The target is a protein containing a DUF2087 domain, a domain of unknown function. The site considered here spans helix, strand and loop, and mixes nonpolar side chains with charged ones.

Target sequence: MEDNKMTESEMKFRDATIRNFFDKEGRLKSIPGQKKKKLVLLEHLISKLNAENQYTEKEINAFIKQYHDDFCTIRREFIVQGFMDREDNMYRINGREMWTKWEELK

The starting design is a minibinder of 74 residues: QFPHLTEAEFREKARKLRGSPSYGRFAYEYFKEEARREIRRERGIGESEPLSDEELIEIASRGRRRAEEWQRQQ

Folding the sequences together gives this model.
């Protein structure tokens, strides 16, 4: 059964994670060590990009650096967790079915 | 970590997931693990050696391409 609606508990977890890991200026204070929280963060950042665009590596680096200086780690996680794909040094956002979903983790 | 599956085990589970929202991600994870083993073999990277960020990106990209190709044939 496919359903895009989040439970109240899931919304509270997401909101708390964002509140805990982003400061008042919207910058990421640290990359969460826990995978579930890290995936919430990655989805949050992906939501700020245009899903119809392709981006150069410089553009992705600059985007991530607005939020955190260690852009290499976040850029790699975007790819590894299925949010983005890289081909010929161009980055595109994958369809949501490809994403590792934090809601499915325990 | 995605469990190691034989091709037969993969095909059986993929058949059961066809049409579900998990299908694409399941196929991607399978081909990503296949790509990981291939890159370790091709480059002489031992099973216990850490993979660099670039290697992890290459593994994911190769896995994605193969999953897309496989899905087009189904």
């Amino acid at each position: 059964m496919e359903d895009n609606k989040m439970t109240e508990s899931e919304m509270k977890f997401r909101d708390a994670t964002i509140r805990n890991f982003f400061d008042k200026e919207g910058r990421l204070k640290s990359i969460p060590g826990q995978k579930k929280k890290k995936l919430v963060l990655l989805e949050h950042l992906i939501s700020k990009l245009n899903a119809e665009n392709q981006y150069t590596e410089k553009e992705i680096n600059a985007f991530i650096k607005q939020y955190h200086d260690d852009f290499c780690t976040i850029r790699r996680e975007f790819i590894v967790q299925g949010f983005m794909d890289r081909e010929d040094n161009m980055y595109r956002i994958n369809g949501r079915e490809m994403w590792t979903k934090w809601e499915e983790l325990k | 970590q995605f469990p190691h599956l034989t091709e037969a085990e993969f095909r059986e589970k993929a058949r059961k997931l066809r049409g579900s929202p998990s299908y694409g991600r399941f196929a991607y994870e399978y081909f990503k693990e296949e790509a990981r083993r291939e890159i370790r073999r091709e480059r002489g990277i031992g099973e216990s050696e850490p993979l660099s960020d670039e290697e992890l990106i290459e593994i994911a990209s190769r896995g994605r391409r193969r999953a897309e190709e496989w899905q087009r044939q189904q």

At the outset, the binder's third helix lies against target Arg76, Ile79, Asp85 and Arg86, among others, while its second helix reaches target Val80, Met98 and the residues just beyond. Each variant edits the best design so far, called the baseline, and is compared with it. All structures and outcomes here are computed predictions, and real binding may differ.

## Variant 1: S61L

S61L ranks far better than the starting design and becomes the baseline. Binder Ser61, in the third helix, hydrogen-bonds to the backbone of target Arg86. Leucine gives up that bond and rests against target Ile79 and Arg86, while binder Ala60 comes into contact with target Val80. Covering this nonpolar surface appears to be worth more than the hydrogen bond.

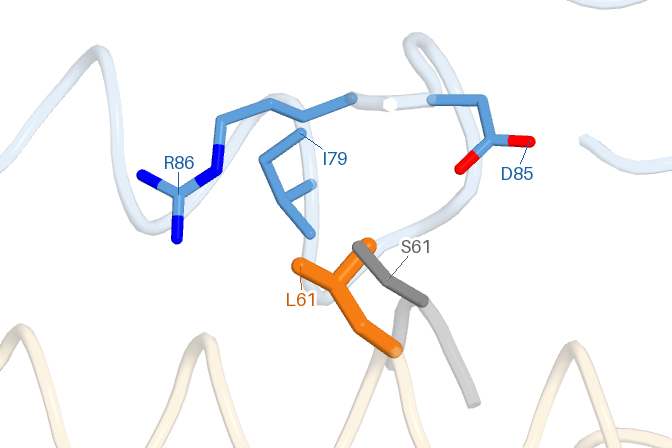
S61L near target Ile79, Asp85 and Arg86, with the old side chain in gray, the new one in orange and target residues in blue. These views use one predicted model apiece and draw its polar contacts as dashes; the discussion ignores those that don't recur across predictions.

## Variant 2: F2P

With F2P, predicted binding is much weaker. Binder position 2 lies in a loop and has no lasting contact with the target as either phenylalanine or proline. The contacts do not explain the loss, though an effect on the binder's own fold is possible.

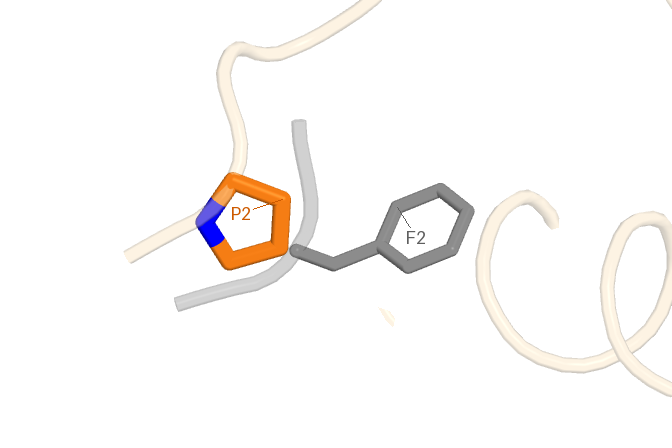
F2P, with no target residue close enough to draw.

## Variant 3: L61A

L61A ranks far worse. Binder Leu61 lies against target Ile79 and Arg86, and with alanine the binder has no reliably predicted placement. A lone methyl group is probably too short to cover the surface that leucine reaches.

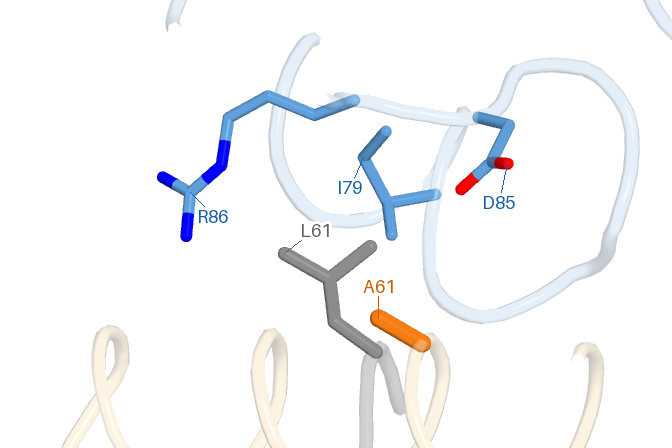
L61A beside target Ile79, Asp85 and Arg86.

## Variant 4: L61F

Predicted binding also weakens sharply with L61F, and the arrangement of the complex becomes uncertain. Phenylalanine is nonpolar, but its rigid ring may not fit where binder Leu61 meets target Ile79 and Arg86. Taken with serine and alanine, this suggests that size and shape matter here alongside hydrophobicity. Leucine stays.

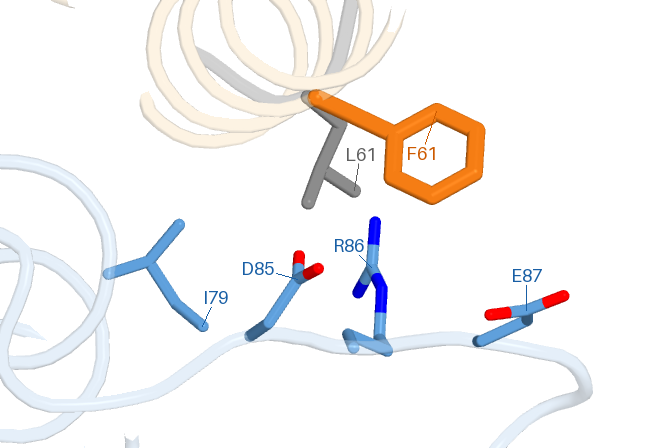
L61F among target Ile79, Asp85, Arg86 and Glu87.

## Variant 5: L56R

L56R falls far below the baseline in rank. Binder Leu56, in the third helix, leans on target Arg76, whose long side chain offers a nonpolar stem. The variant yields no dependable model of the complex. Placing a positive charge beside another may contribute, as may losing leucine's shape.

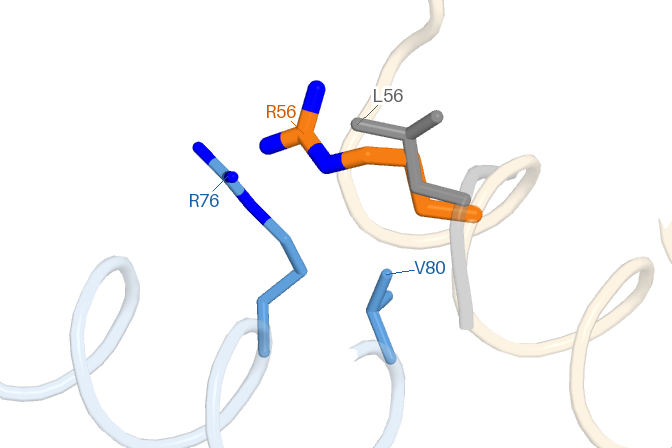
L56R laid onto the earlier design's pose, near target Arg76 and Val80.

## Variant 6: E54M

E54M ranks worse. Binder Glu54 forms a salt bridge with target Arg86, whereas the uncharged methionine finds no regular partner. Binder Ile57 also loses touch with target Ile79, so the charge pair may help hold this stretch of the third helix in position.

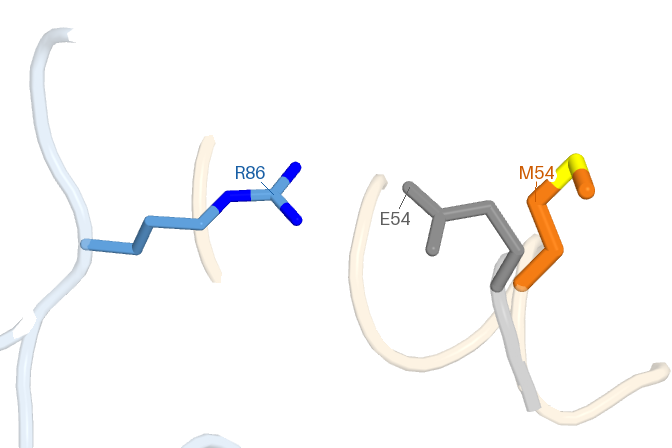
E54M next to target Arg86.

## Variant 7: I57D

For I57D, predicted binding is far weaker. Binder Ile57 nestles against target Arg76 and Ile79, and with aspartate the binder's position is uncertain. An acid near arginine might look attractive, but this position seems to need nonpolar bulk, and burying a charge against isoleucine is generally costly.

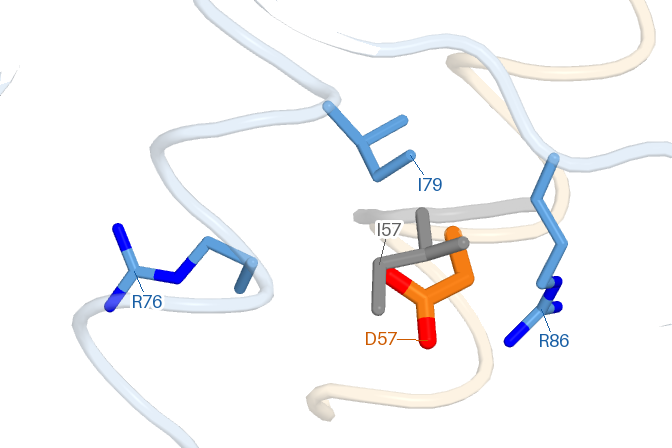
I57D laid onto the earlier design's pose, with target Arg76, Ile79 and Arg86.

## Variant 8: P21S

P21S ranks better and joins S61L in the baseline. Binder position 21 is in the loop just before the second helix, and neither residue keeps a contact with the target. Serine allows more backbone freedom than proline, which might help the helix settle, but the contacts leave the gain unexplained.

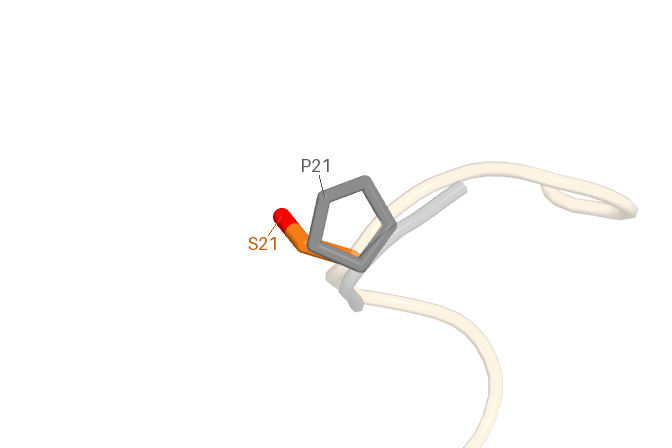
P21S with the old binder laid onto the new pose and no target residue near enough to draw.

## Variant 9: A60V

The A60V variant ranks much worse. Binder Ala60, in the third helix, touches target Val80. Valine keeps that contact and adds target Ile79, but binder Asp53 loses its contact with target Cys72. The branched side chain may wedge the helix out of position, so a new contact need not be an improvement.

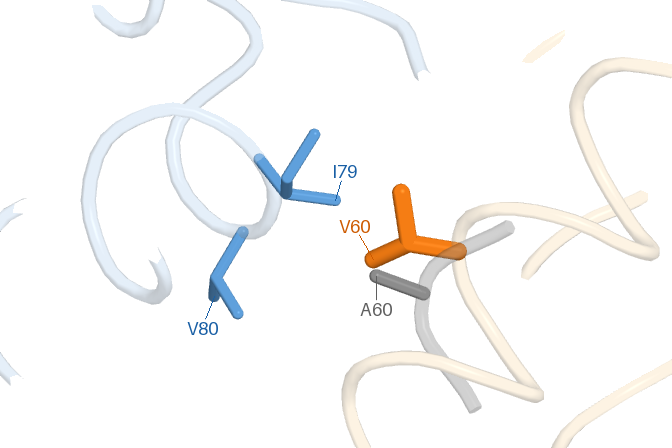
A60V facing target Ile79 and Val80.

## Variant 10: D53A

D53A makes predicted binding much weaker. Binder Asp53, early in the third helix, sits against target Cys72 and Arg76 and forms a salt bridge with the arginine. Alanine cannot pair with that charge, and no trustworthy placement emerges. The acid probably anchors this end of the helix.

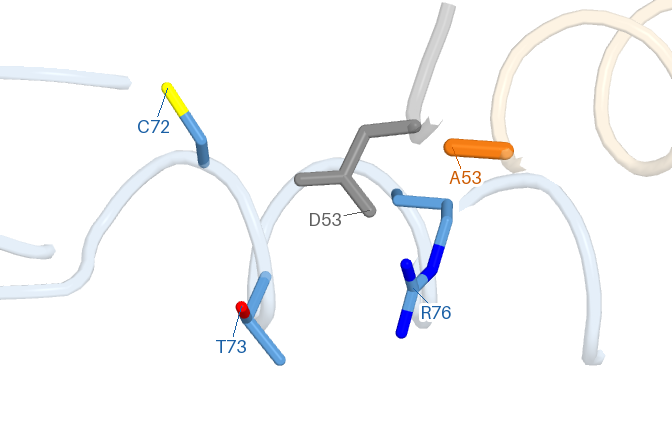
D53A near target Cys72, Thr73 and Arg76.

## Variant 11: L56I

L56I ranks far worse, although isoleucine touches target Arg76 just as binder Leu56 does. Elsewhere, binder Arg64 loses a hydrogen bond to the backbone of target Met84, and binder Arg25 comes near the like charge of target Lys35. Moving the side chain's branch closer to the backbone may be enough to shift the whole binder.

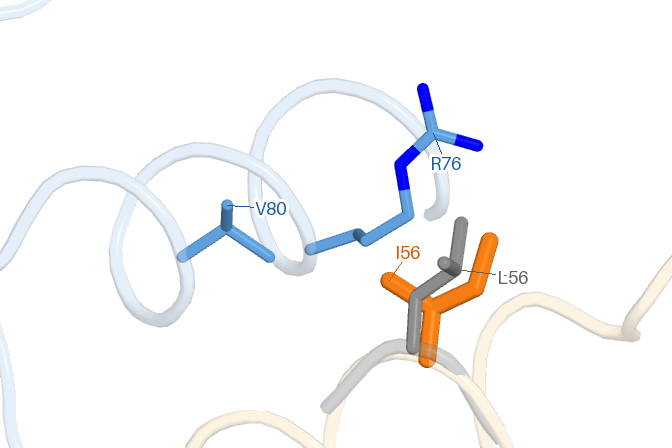
L56I alongside target Arg76 and Val80.

## Variant 12: R65Q

Predicted binding is weaker with R65Q. Binder Arg65, in the third helix, makes a salt bridge with target Asp85 and a hydrogen bond to the backbone of target Arg86. The shorter, neutral glutamine holds neither, which probably explains the drop. Binder Arg64 also loses its bond to the target Met84 backbone, and a new contact between binder Arg25 and target Thr100 does not compensate.

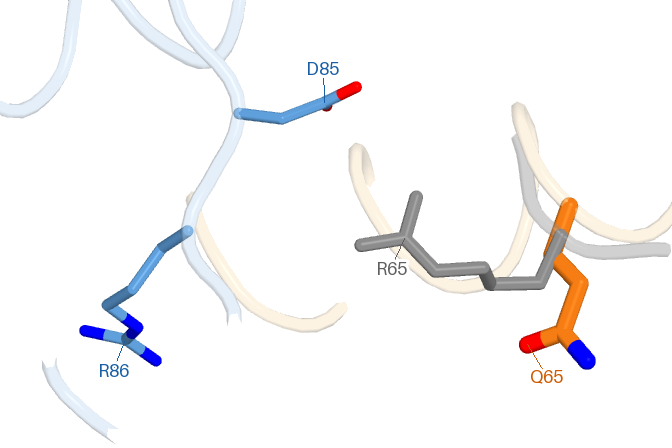
R65Q with target Asp85 and Arg86.

## Variant 13: R64S

R64S drops far down the ranking. Binder Arg64 reaches from the third helix to pair with target Asp85, rest on target Met98 and hydrogen-bond to the backbone of target Ile79 and Met84. With serine, the complex cannot be modelled with confidence. Serine likely lacks both the reach and the charge for these roles.

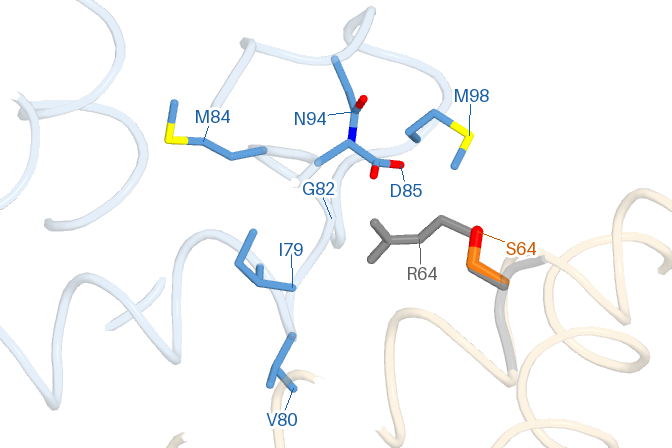
R64S laid onto the earlier design's pose, with target residues including Ile79, Met84, Asp85 and Met98.

## Variant 14: Y28F

With Y28F, predicted binding is stronger, and the edit enters the baseline. Before the edit, binder Tyr28 in the second helix only grazes target Val80. Phenylalanine, which lacks the hydroxyl, settles against target Met98. Binder Arg25 also gains contact with Met98 and a hydrogen bond to the backbone of target Trp99, while binder Lys32 bonds to the backbone of target Val80.

In exchange, binder Arg64 loses its backbone bonds to target Ile79 and Met84, and binder Arg65 its bond to target Arg86. A closer fit of the second helix seems to outweigh these losses.

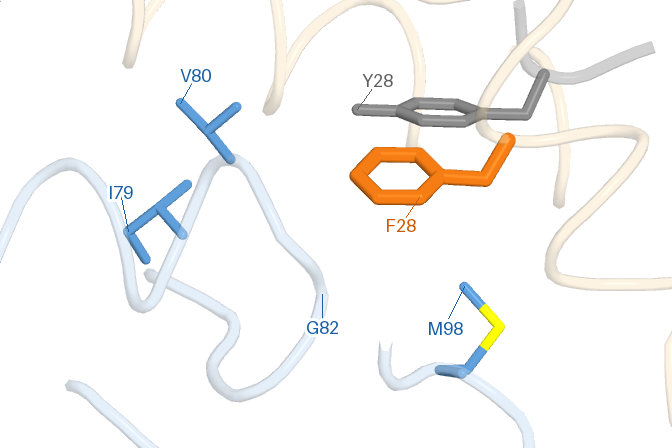
Y28F among target Ile79, Val80, Gly82 and Met98.

## Variant 15: S22R

S22R ranks about the same, so the baseline keeps serine. Binder position 22, at the start of the second helix, has no persistent target contact with either side chain. Arginine could in principle pair with nearby target Glu104, but no stable pair appears.

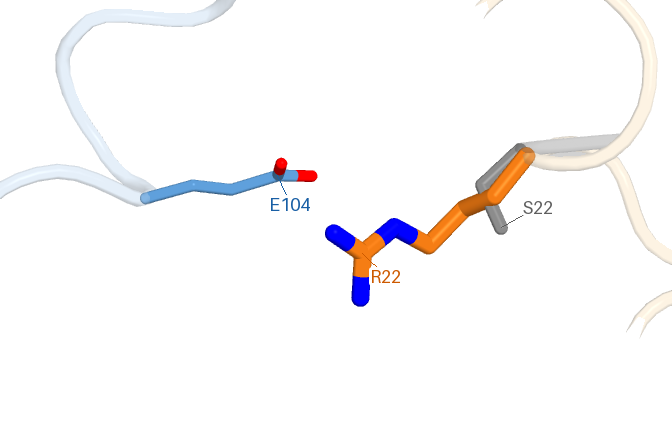
S22R and target Glu104.

## Variant 16: L56F

L56F gives far weaker predicted binding. Where binder Leu56 lies on target Arg76, phenylalanine leaves the binder without a well-defined placement. Since charged, differently branched and aromatic replacements all rank far worse, the likeliest common explanation is a close fit to leucine's shape.

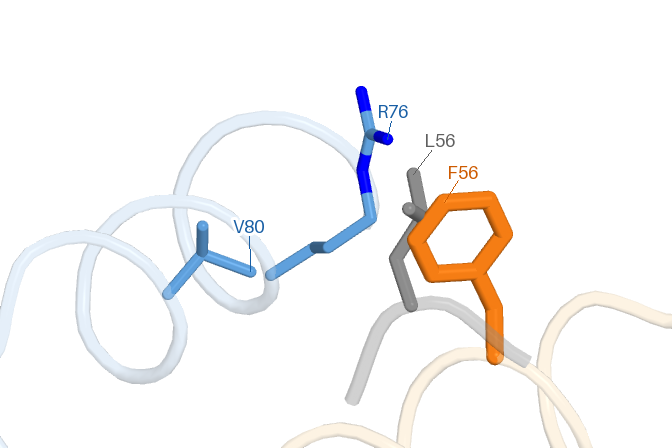
L56F beside target Arg76 and Val80.

## Variant 17: I57V

I57V ranks much worse despite removing just one carbon. Binder Ile57 touches target Arg76 and Ile79, but valine reaches only Arg76. Binder Leu56 also parts from target Arg76, and binder Ala60 from target Val80. As with aspartate, the loss of isoleucine's nonpolar reach appears to unsettle the interface.

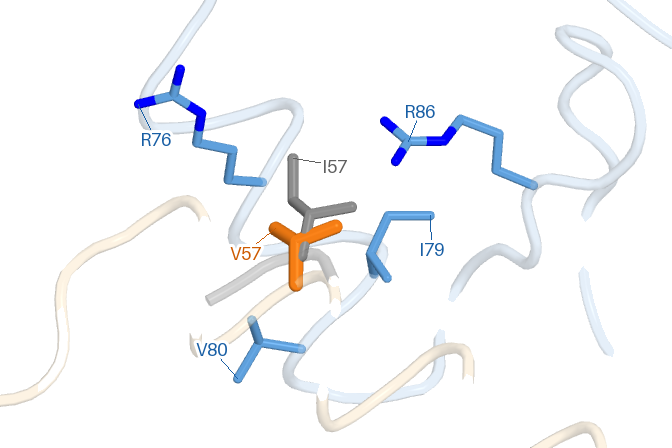
I57V with target Arg76, Ile79, Val80 and Arg86.

## Variant 18: D53G

Under D53G, predicted binding is far weaker and the binder's placement is unreliable. Glycine removes the side chain with which binder Asp53 touches and charge-pairs with target Arg76. It may also loosen the helix, but the similar result with alanine points to the missing acid as the shared cause.

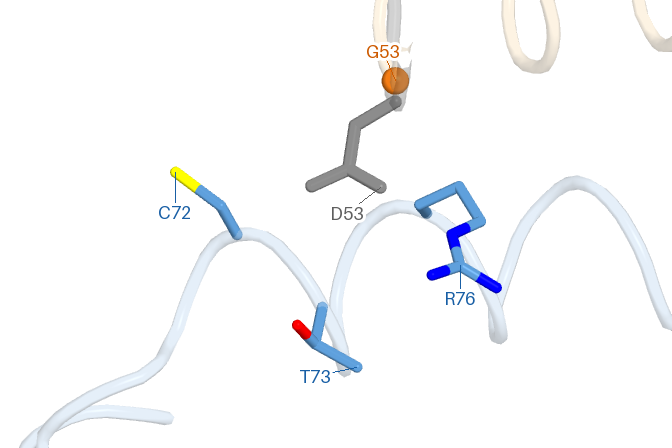
D53G laid onto the earlier design's pose, near target Cys72, Thr73 and Arg76.

## Variant 19: A60V

A60V, now made on the baseline that includes Y28F, again ranks far worse. Here binder Ala60 already touches both target Ile79 and Val80, and valine produces no convincing model of the complex. The same outcome on two backgrounds suggests there is little room at this position.

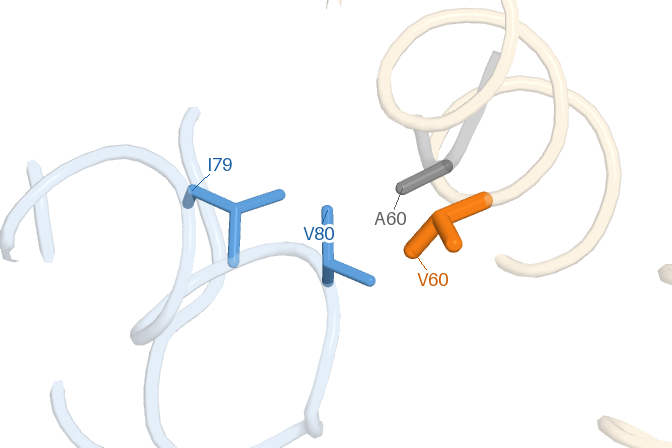
A60V close to target Ile79 and Val80.

## The resulting design

The best design overall carries P21S+Y28F+S61L. It ranks far better than the starting design, and its interface is predicted with confidence.

Final sequence: QFPHLTEAEFREKARKLRGSSSYGRFAFEYFKEEARREIRRERGIGESEPLSDEELIEIALRGRRRAEEWQRQQ

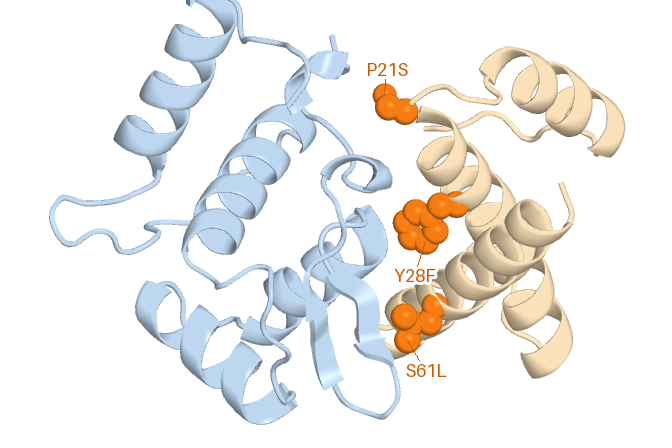
The whole final complex, with the target in pale blue, the binder in pale orange and side chains that differ from the start as orange spheres.

The predictions favor a closely fitted nonpolar face on the binder's third helix, laid over target Ile79, Val80, Arg76 and Arg86. Among the residues tried, that means leucine at binder positions 56 and 61, isoleucine at 57 and a small alanine at 60. Even conservative swaps on this face are predicted to weaken binding greatly, so added bulk, shortened side chains, altered branching and new charges are best avoided.

Around that face, the predictions favor complementary charges: binder Asp53 for target Arg76, binder Glu54 for target Arg86, and binder Arg64 and Arg65 for target Asp85. Neutral replacements rank worse at all of these positions, with the largest losses at 53 and 64.

On the binder's second helix, the predictions prefer phenylalanine to tyrosine at 28, against target Met98. Binder Arg25 and Lys32 add hydrogen bonds to the target backbone, and Arg25 pairs with target Glu104, though neither position is tested by an edit. Away from the interface, the predictions favor serine over proline at binder position 21 and phenylalanine over proline at 2, so even a position without target contacts should be changed with care.